Designing a minibinder against a bacterial TSCPD domain

The site on this bacterial TSCPD domain-containing protein posed a problem of mixed chemistry. Leucines and tyrosines offered nonpolar surface, but among them lay charged arginines and exposed backbone groups, which are costly to strip of water unless a polar partner replaces it.

The target sequence was: MSSNGLEPLRLCRTKDFGQFLMVRAANMKITVDKTTQKIVNISGGGCPDVPYLAYEMVGKTLSEAQEPVNIGYTLCAYSLNIAYEEMINVIGGKDVSSCRNHTHKRPATSGGAS

The starting design, a helical minibinder of 83 residues, was: GEDLDDLIDLMYYMMTLMANKIYNKIVAANATTGTTTEATIRAELFAKYEKMWDKFDEKAEKLEKDPSKEALEKIFKEMMKDI

The predicted pose of the binder on its target:
Amino acid sequence: MSSNGLEPLRLCRTKDFGQFLMVRAANMKITVDKTTQKIVNISGGGCPDVPYLAYEMVGKTLSEAQEPVNIGYTLCAYSLNIAYEEMINVIGGKDVSSCRNHTHKRPATSGGAS
Amino acid sequence: GEDLDDLIDLMYYMMTLMANKIYNKIVAANATTGTTTEATIRAELFAKYEKMWDKFDEKAEKLEKDPSKEALEKIFKEMMKDI
């Protein structure tokens, strides 16, 4: 199917560094320590509320942190929320990707559903 | 390859610039109403971001097939007309 997209150019993807996982959604990145589930970094952006999003979330575990859409008001908060949900899914061992179901509609390559 | 990655990164930057304009418009419009709540403002903002995200996702497919600065500039101009 793919001709040669070795690194898929998707708006949302996960990278596993061993001890840390990183999810990128558009221009936002969240990095988590797999053992403690603590958010260790939030970066990216270009939106005014990114420093505030990082201030509120870094240092908290995934279960303790507020959702980014309840903290910020920008596209960066929206995108970070998608990455945050994907991180929860990946850490929880779920096969469902929030990236594929919410933020990134696949281009129709065959007749779609009704 | 690497050229497409650079164009996608530039597209993310353009998305951010557009979203900041949407944010400023909606916040300013809602600053003058007496009944608008934070929840209502967030819902309006995120609905706009979702639509913008979906439109860029459609255009990203075109960019993958025609990875050029001209295609990206056309996408940006088209999207800017709607905000």
């Amino acid at each position: 199917m793919s001709s040669n997209g070795l690194e898929p150019l998707r708006l949302c993807r996960t990278k596993d560094f061993g001890q840390f996982l990183m999810v990128r959604a558009a221009n936002m990145k969240i990095t988590v320590d797999k053992t403690t589930q603590k958010i260790v970094n939030i970066s990216g952006g270009g939106c005014p509320d990114v420093p505030y999003l990082a201030y509120e979330m870094v240092g908290k575990t995934l279960s303790e942190a507020q959702e980014p859409v309840n903290i910020g008001y920008t596209l960066c908060a929206y995108s970070l929320n998608i990455a945050y949900e994907e991180m929860i899914n990946v850490i929880g061992g779920k096969d469902v990707s929030s990236c594929r179901n919410h933020t990134h509609k696949r281009p129709a390559t065959s007749g779609g559903a009704s | 390859g690497e050229d497409l990655d650079d164009l996608i990164d530039l597209m993310y930057y353009m998305m951010t610039l557009m979203a900041n304009k949407i944010y400023n418009k909606i916040v300013a419009a809602n600053a003058t109403t007496g009944t608008t709540t934070e929840a209502t403002i967030r819902a309006e903002l995120f609905a706009k971001y979702e639509k913008m995200w979906d439109k860029f996702d459609e255009k990203a497919e075109k960019l993958e097939k025609d990875p050029s600065k001209e295609a990206l500039e056309k996408i940006f101009k088209e999207m800017m007309k709607d905000i």

All structures and changes in binding described here came from computation, and none was measured. Each variant was built on the running best and compared with it.

The first variant, I8L/T37S/E50K/D57E, was predicted to tighten the binder's hold on the target. The binder's L8 now rested against target R10 and its K50 against target Y78, where the old side chains had only grazed the target. The longer E57 reached target L9 and L11, while S37, in a loop, made no lasting contact. Binder W53 also picked up target I82, although binder I41 left target Y73. No single mutation could be credited, and all four were carried forward.

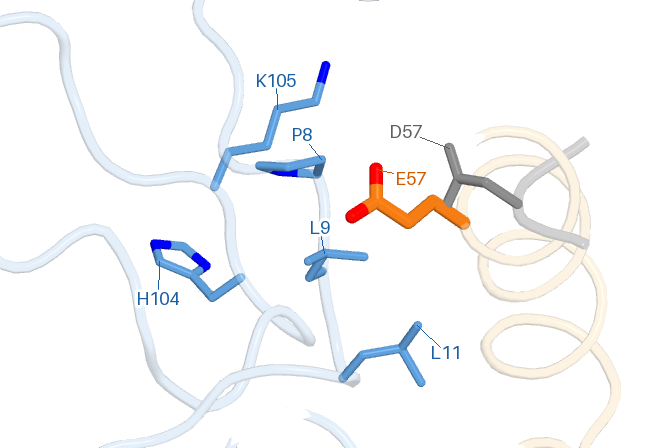
D57E near target L9, L11, H104 and K105, with the old side chain gray, the new one orange and target residues blue. Dashes in these pictures mark polar contacts in a single prediction; only those that persist from model to model count as bonds in the text.

Computationally, the binder carrying F46Y bound comparably to the running best. F46, on the second helix, lay against target V69, Y73 and Y78. Tyrosine kept those contacts and added hydrogen bonding to the backbone of target V69 and G72. The new bonding may only have repaid the cost of taking a hydroxyl out of water, and F46 stayed.

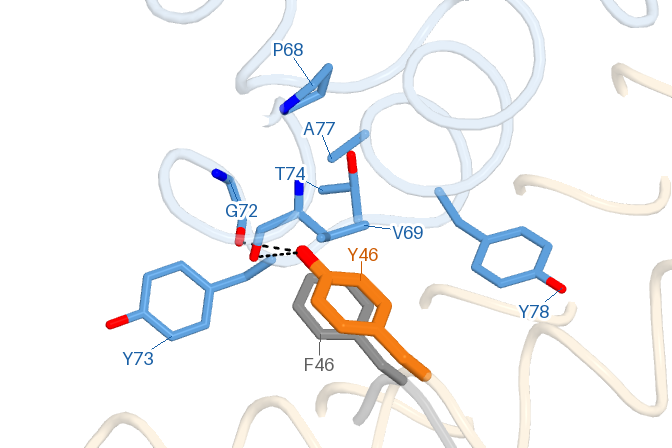
F46Y among target V69, G72, Y73 and Y78.

As a result of D5Y/A19L/Y23F/E38A, predicted affinity fell sharply. Binder position 5 traded a salt bridge with target R13 for simple packing, and L19 made less contact with target L75 than the smaller alanine had. The binder's Y23 and E38 had both touched target Y73, the latter through a hydrogen bond, and neither replacement did so steadily. The loss could not be assigned to one mutation, and the set was dropped.

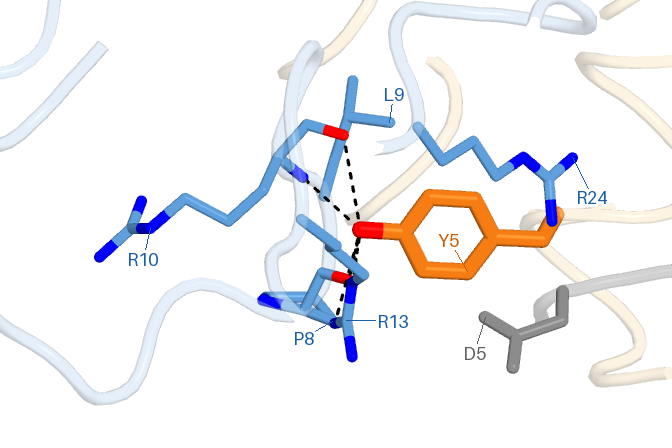
D5Y near target R10, R13 and R24.

L4K/L8F/R42L/K50I left the modelled hold far looser, with no reliable placement of the binder. In the running best, L4 had no stable contact, L8 touched target R10 and K50 touched target Y78. Binder R42 hydrogen-bonded to the backbone of target V69 and G72, which a leucine side chain cannot do. That made R42L a plausible cause, though it was not tested alone.

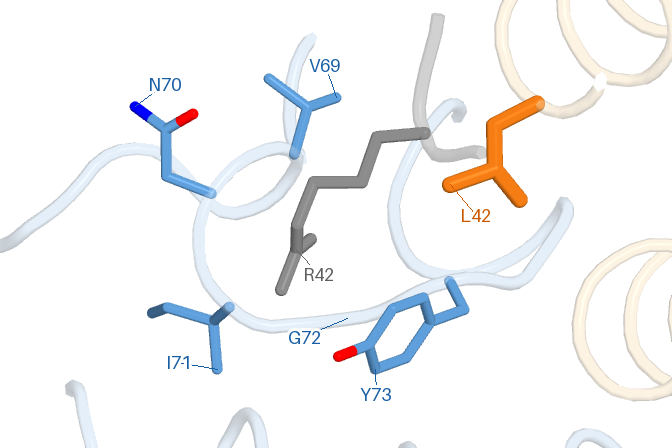
R42L near target V69, N70, G72 and Y73, with the variant laid onto the earlier design's pose.

The binder carrying Y49E compared very unfavorably with the running best in computed binding, and its position on the target became uncertain. Binder Y49 had covered target Y73, T74, L75 and Y78 and hydrogen-bonded to the Y73 backbone. Glutamate probably suffered from bringing a charge to this largely nonpolar patch.

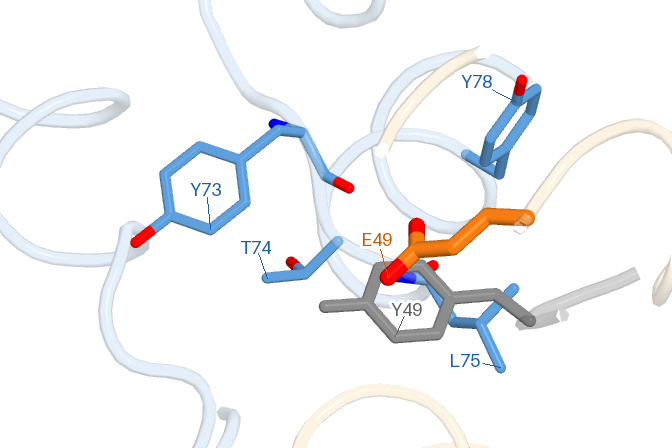
Y49E beside target Y73, T74, L75 and Y78.

With E57M, predicted affinity decreased. Binder E57 had lain against both L9 and L11 in a target loop, whereas methionine touched only L11. A more hydrophobic side chain was not automatically an advantage beside these leucines, perhaps because this one covered less of the loop. E57 was retained.

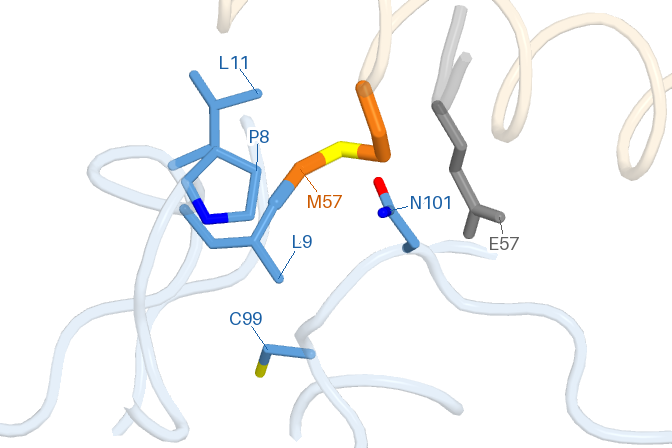
E57M near target P8, L9 and L11.

A19E was predicted to loosen the hold greatly. Binder A19, on the first helix, set its methyl group against target L75. Glutamate kept that contact, reached target T74 and hydrogen-bonded to the L75 backbone. Despite the added contacts, the likely difficulty was fitting a larger, charged group into a close nonpolar space.

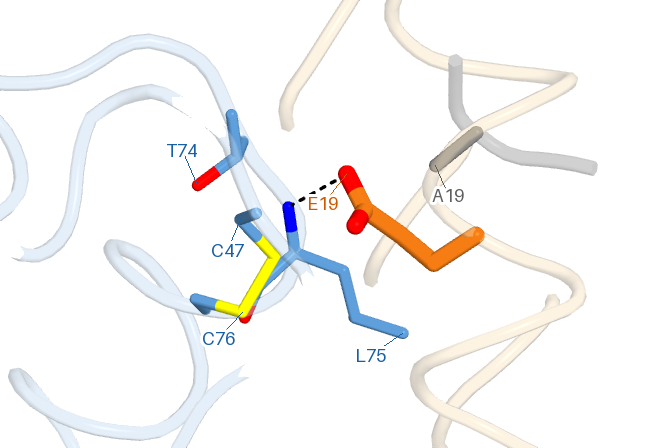
A19E beside target C47, T74, L75 and C76.

In the calculation, the binder carrying E38P bound about as well as the running best. Proline gave up the hydrogen bond from binder E38 to target Y73 and only brushed the ring. The salt bridge between binder D5 and target R13 also disappeared. Neither interaction therefore seemed essential, but with no gain the mutation was not kept.

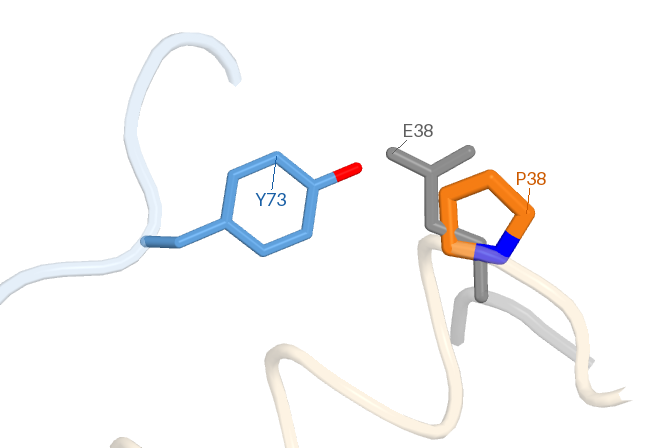
E38P beside target Y73.

R42W brought a steep drop in predicted affinity. Tryptophan lay against target G72 and Y73 but lost the arginine's hydrogen bonds to the backbone of V69 and G72. Binder E38 and L45 also lost touch with target Y73. A rigid ring apparently could not replace a flexible side chain that donates hydrogen bonds in several directions.

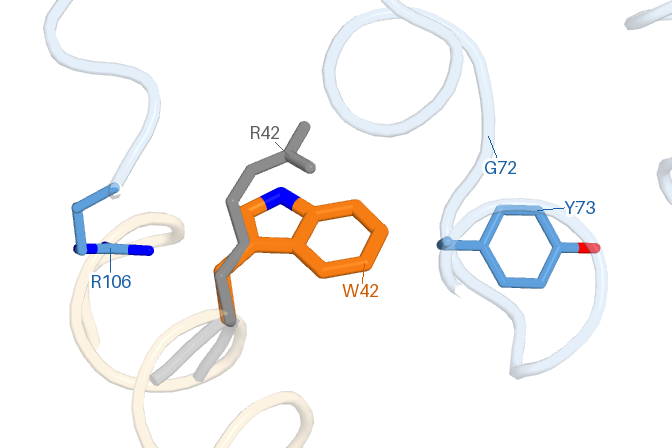
R42W near target G72, Y73 and R106, with the old binder laid onto the new pose.

F56M made the modelled hold tighter. Binder F56, on the second helix, had no consistent contact with the target, whereas methionine settled against target L11. Its flexible, unbranched chain may have reached a surface that the ring could not. This variant became the running best.

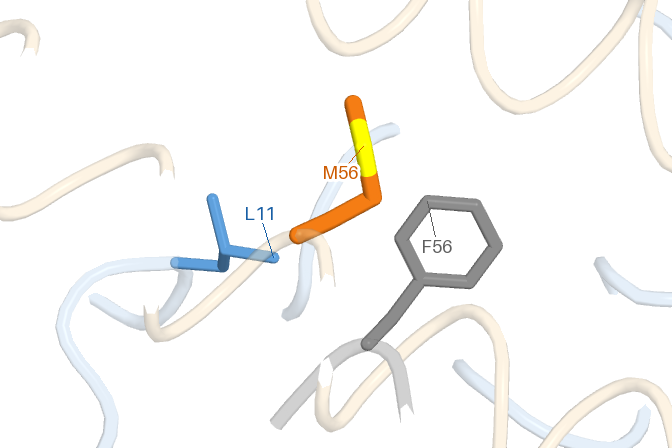
F56M beside target L11.

Computed binding with E57F was comparable to that of the running best. Binder E57 now touched target L9, and phenylalanine exchanged this for target L11 and R100, while binder E64 lost its salt bridge to target R10. Gains and losses may have cancelled. Taken with E57M, this suggested that fit along the loop mattered more than charge alone. E57 stayed.

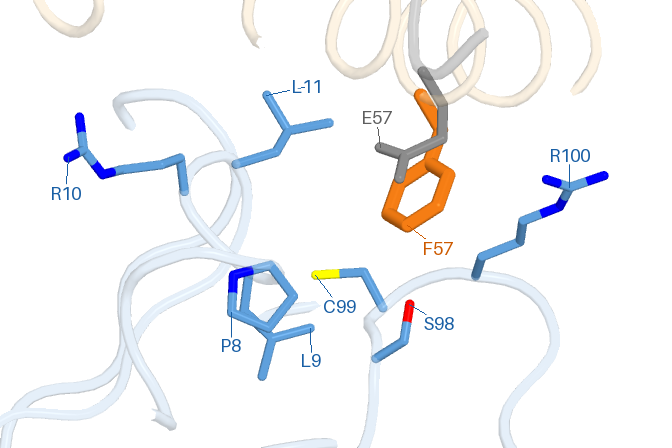
E57F near target L9, R10, L11 and R100.

As a result of L45P, predicted affinity declined. Binder L45 had leaned on target Y73, and proline no longer did so; binder E57 also lost target L9. Proline lacks the backbone NH that a helix uses for hydrogen bonding, so strain within the second helix may have added to the lost packing. L45 was retained.

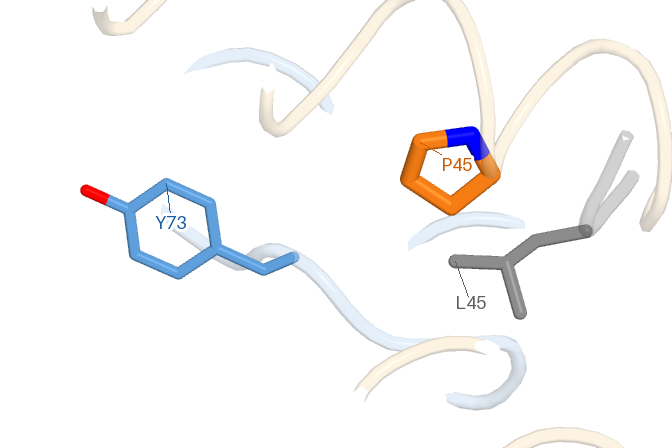
L45P beside target Y73.

Y23M/A43V/Y49R/W53L left the predicted hold much looser and shifted the binder on the target. Binder W53 had spanned target L11, C12, A25, A26, Y78, S79 and I82, but leucine reached only L9, L75 and Y78. Binder R49 hydrogen-bonded to the target backbone at Y73 and T74, yet placed a charge beside L75. The binder's M23 lost target Y73, and position 43 remained out of contact. Shrinking the tryptophan and introducing the charge were both plausible causes, and the set was discarded.

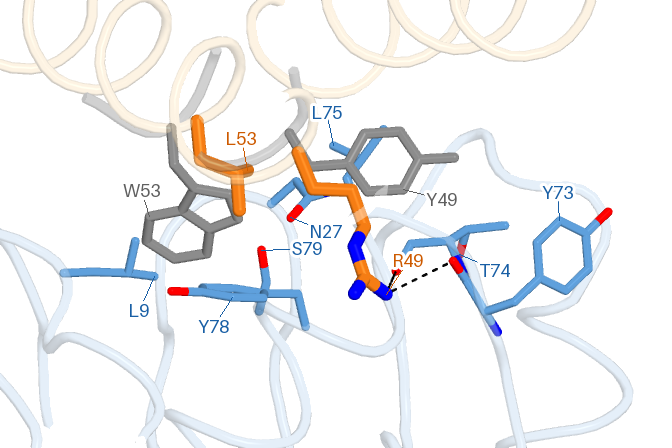
W53L and Y49R near target L9, Y73, L75, Y78 and S79, with the old binder laid onto the new pose.

Computationally, the binder carrying Y49L bound more favorably than the running best. Leucine gave up the tyrosine's hydrogen bond and its contacts with target Y73 and T74, keeping L75 and Y78. The binder shifted, and its Y12 left target L11 to lie against L75 and hydrogen-bond to S79. Position 49 thus seemed to need nonpolar packing more than a hydrogen bond, consistent with the glutamate and arginine variants, and the smaller side chain may have allowed better seating. Y49L was carried forward.

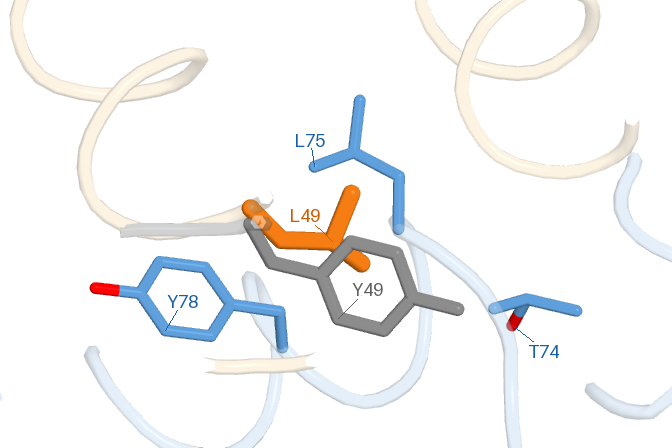
Y49L beside target T74, L75 and Y78, with the old binder laid onto the new pose.

With A19G, predicted affinity decreased greatly. Removing the binder's methyl group ended its contact with target L75, and binder Y12 moved from target L75 and S79 back to L11. Glycine also tends to destabilize helices. Together with the leucine and glutamate variants, this suggested a space closely matched to alanine, which was kept.

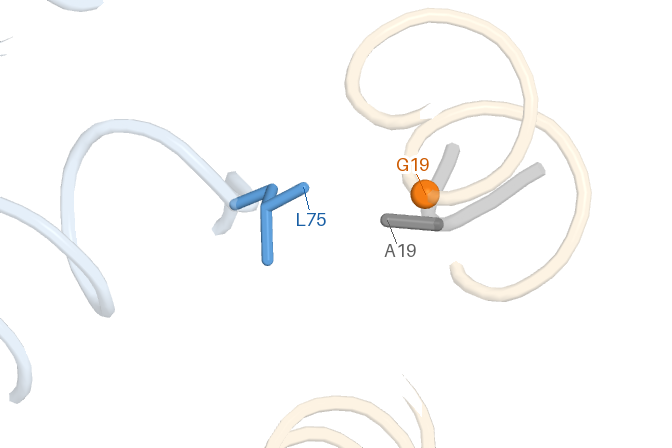
A19G beside target L75.

Y12Q/N20T/R42L/E64K was predicted to leave the hold far looser, and no dependable bound arrangement emerged. Binder Y12 had touched target A26, N27, L75 and S79, while N20 had only skimmed T74. R42L again removed the side chain that bonded to the target backbone. E64K put a positive charge where the binder had formed salt bridges with target R10 and R100. Several of these changes could have contributed, and none was kept.

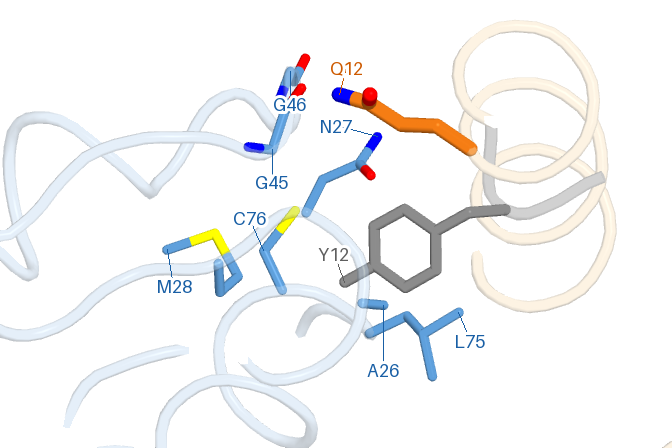
Y12Q near target A26, N27 and L75, with the variant laid onto the earlier design's pose.

The best design overall was the Y49L variant, which carried I8L/T37S/Y49L/E50K/F56M/D57E. It was predicted to bind far better than the start, with a confidently modelled interface.

Its sequence was: GEDLDDLLDLMYYMMTLMANKIYNKIVAANATTGTTSEATIRAELFAKLKKMWDKMEEKAEKLEKDPSKEALEKIFKEMMKDI

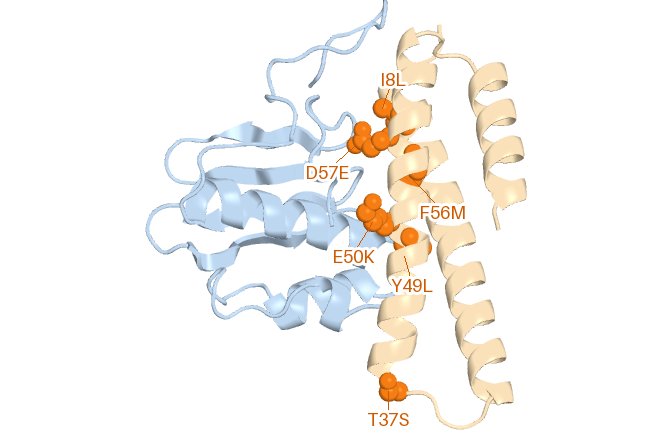
The final complex, with the target pale blue, the binder pale orange and side chains differing from the start as orange spheres.

The predictions favored a binder that surrounded target L75 and Y78 with well-fitted nonpolar side chains: alanine at 19, leucine at 49 and methionine at 56, which in the final design had moved from target L11 to L75. Around target Y73, they favored leucine at 45, phenylalanine or tyrosine at 46, and especially arginine at 42 to donate hydrogen bonds to the nearby backbone. The binder's large aromatics, Y12 and W53, covered the surface around target A26 and S79, although neither was tested alone. At the edge, binder E57 followed the target loop from L9 to L11, and acidic side chains at 9, 61 and 64 paired with target arginines, while position 38 appeared tolerant.

The changes to avoid, according to these predictions, were charge at 19 or 49, glycine at 19, proline at 45, methionine at 57 and replacement of R42 by a hydrophobic residue. Additional hydrogen bonds did not by themselves improve predicted binding, which seemed to depend more on each side chain matching the size and polarity of its place.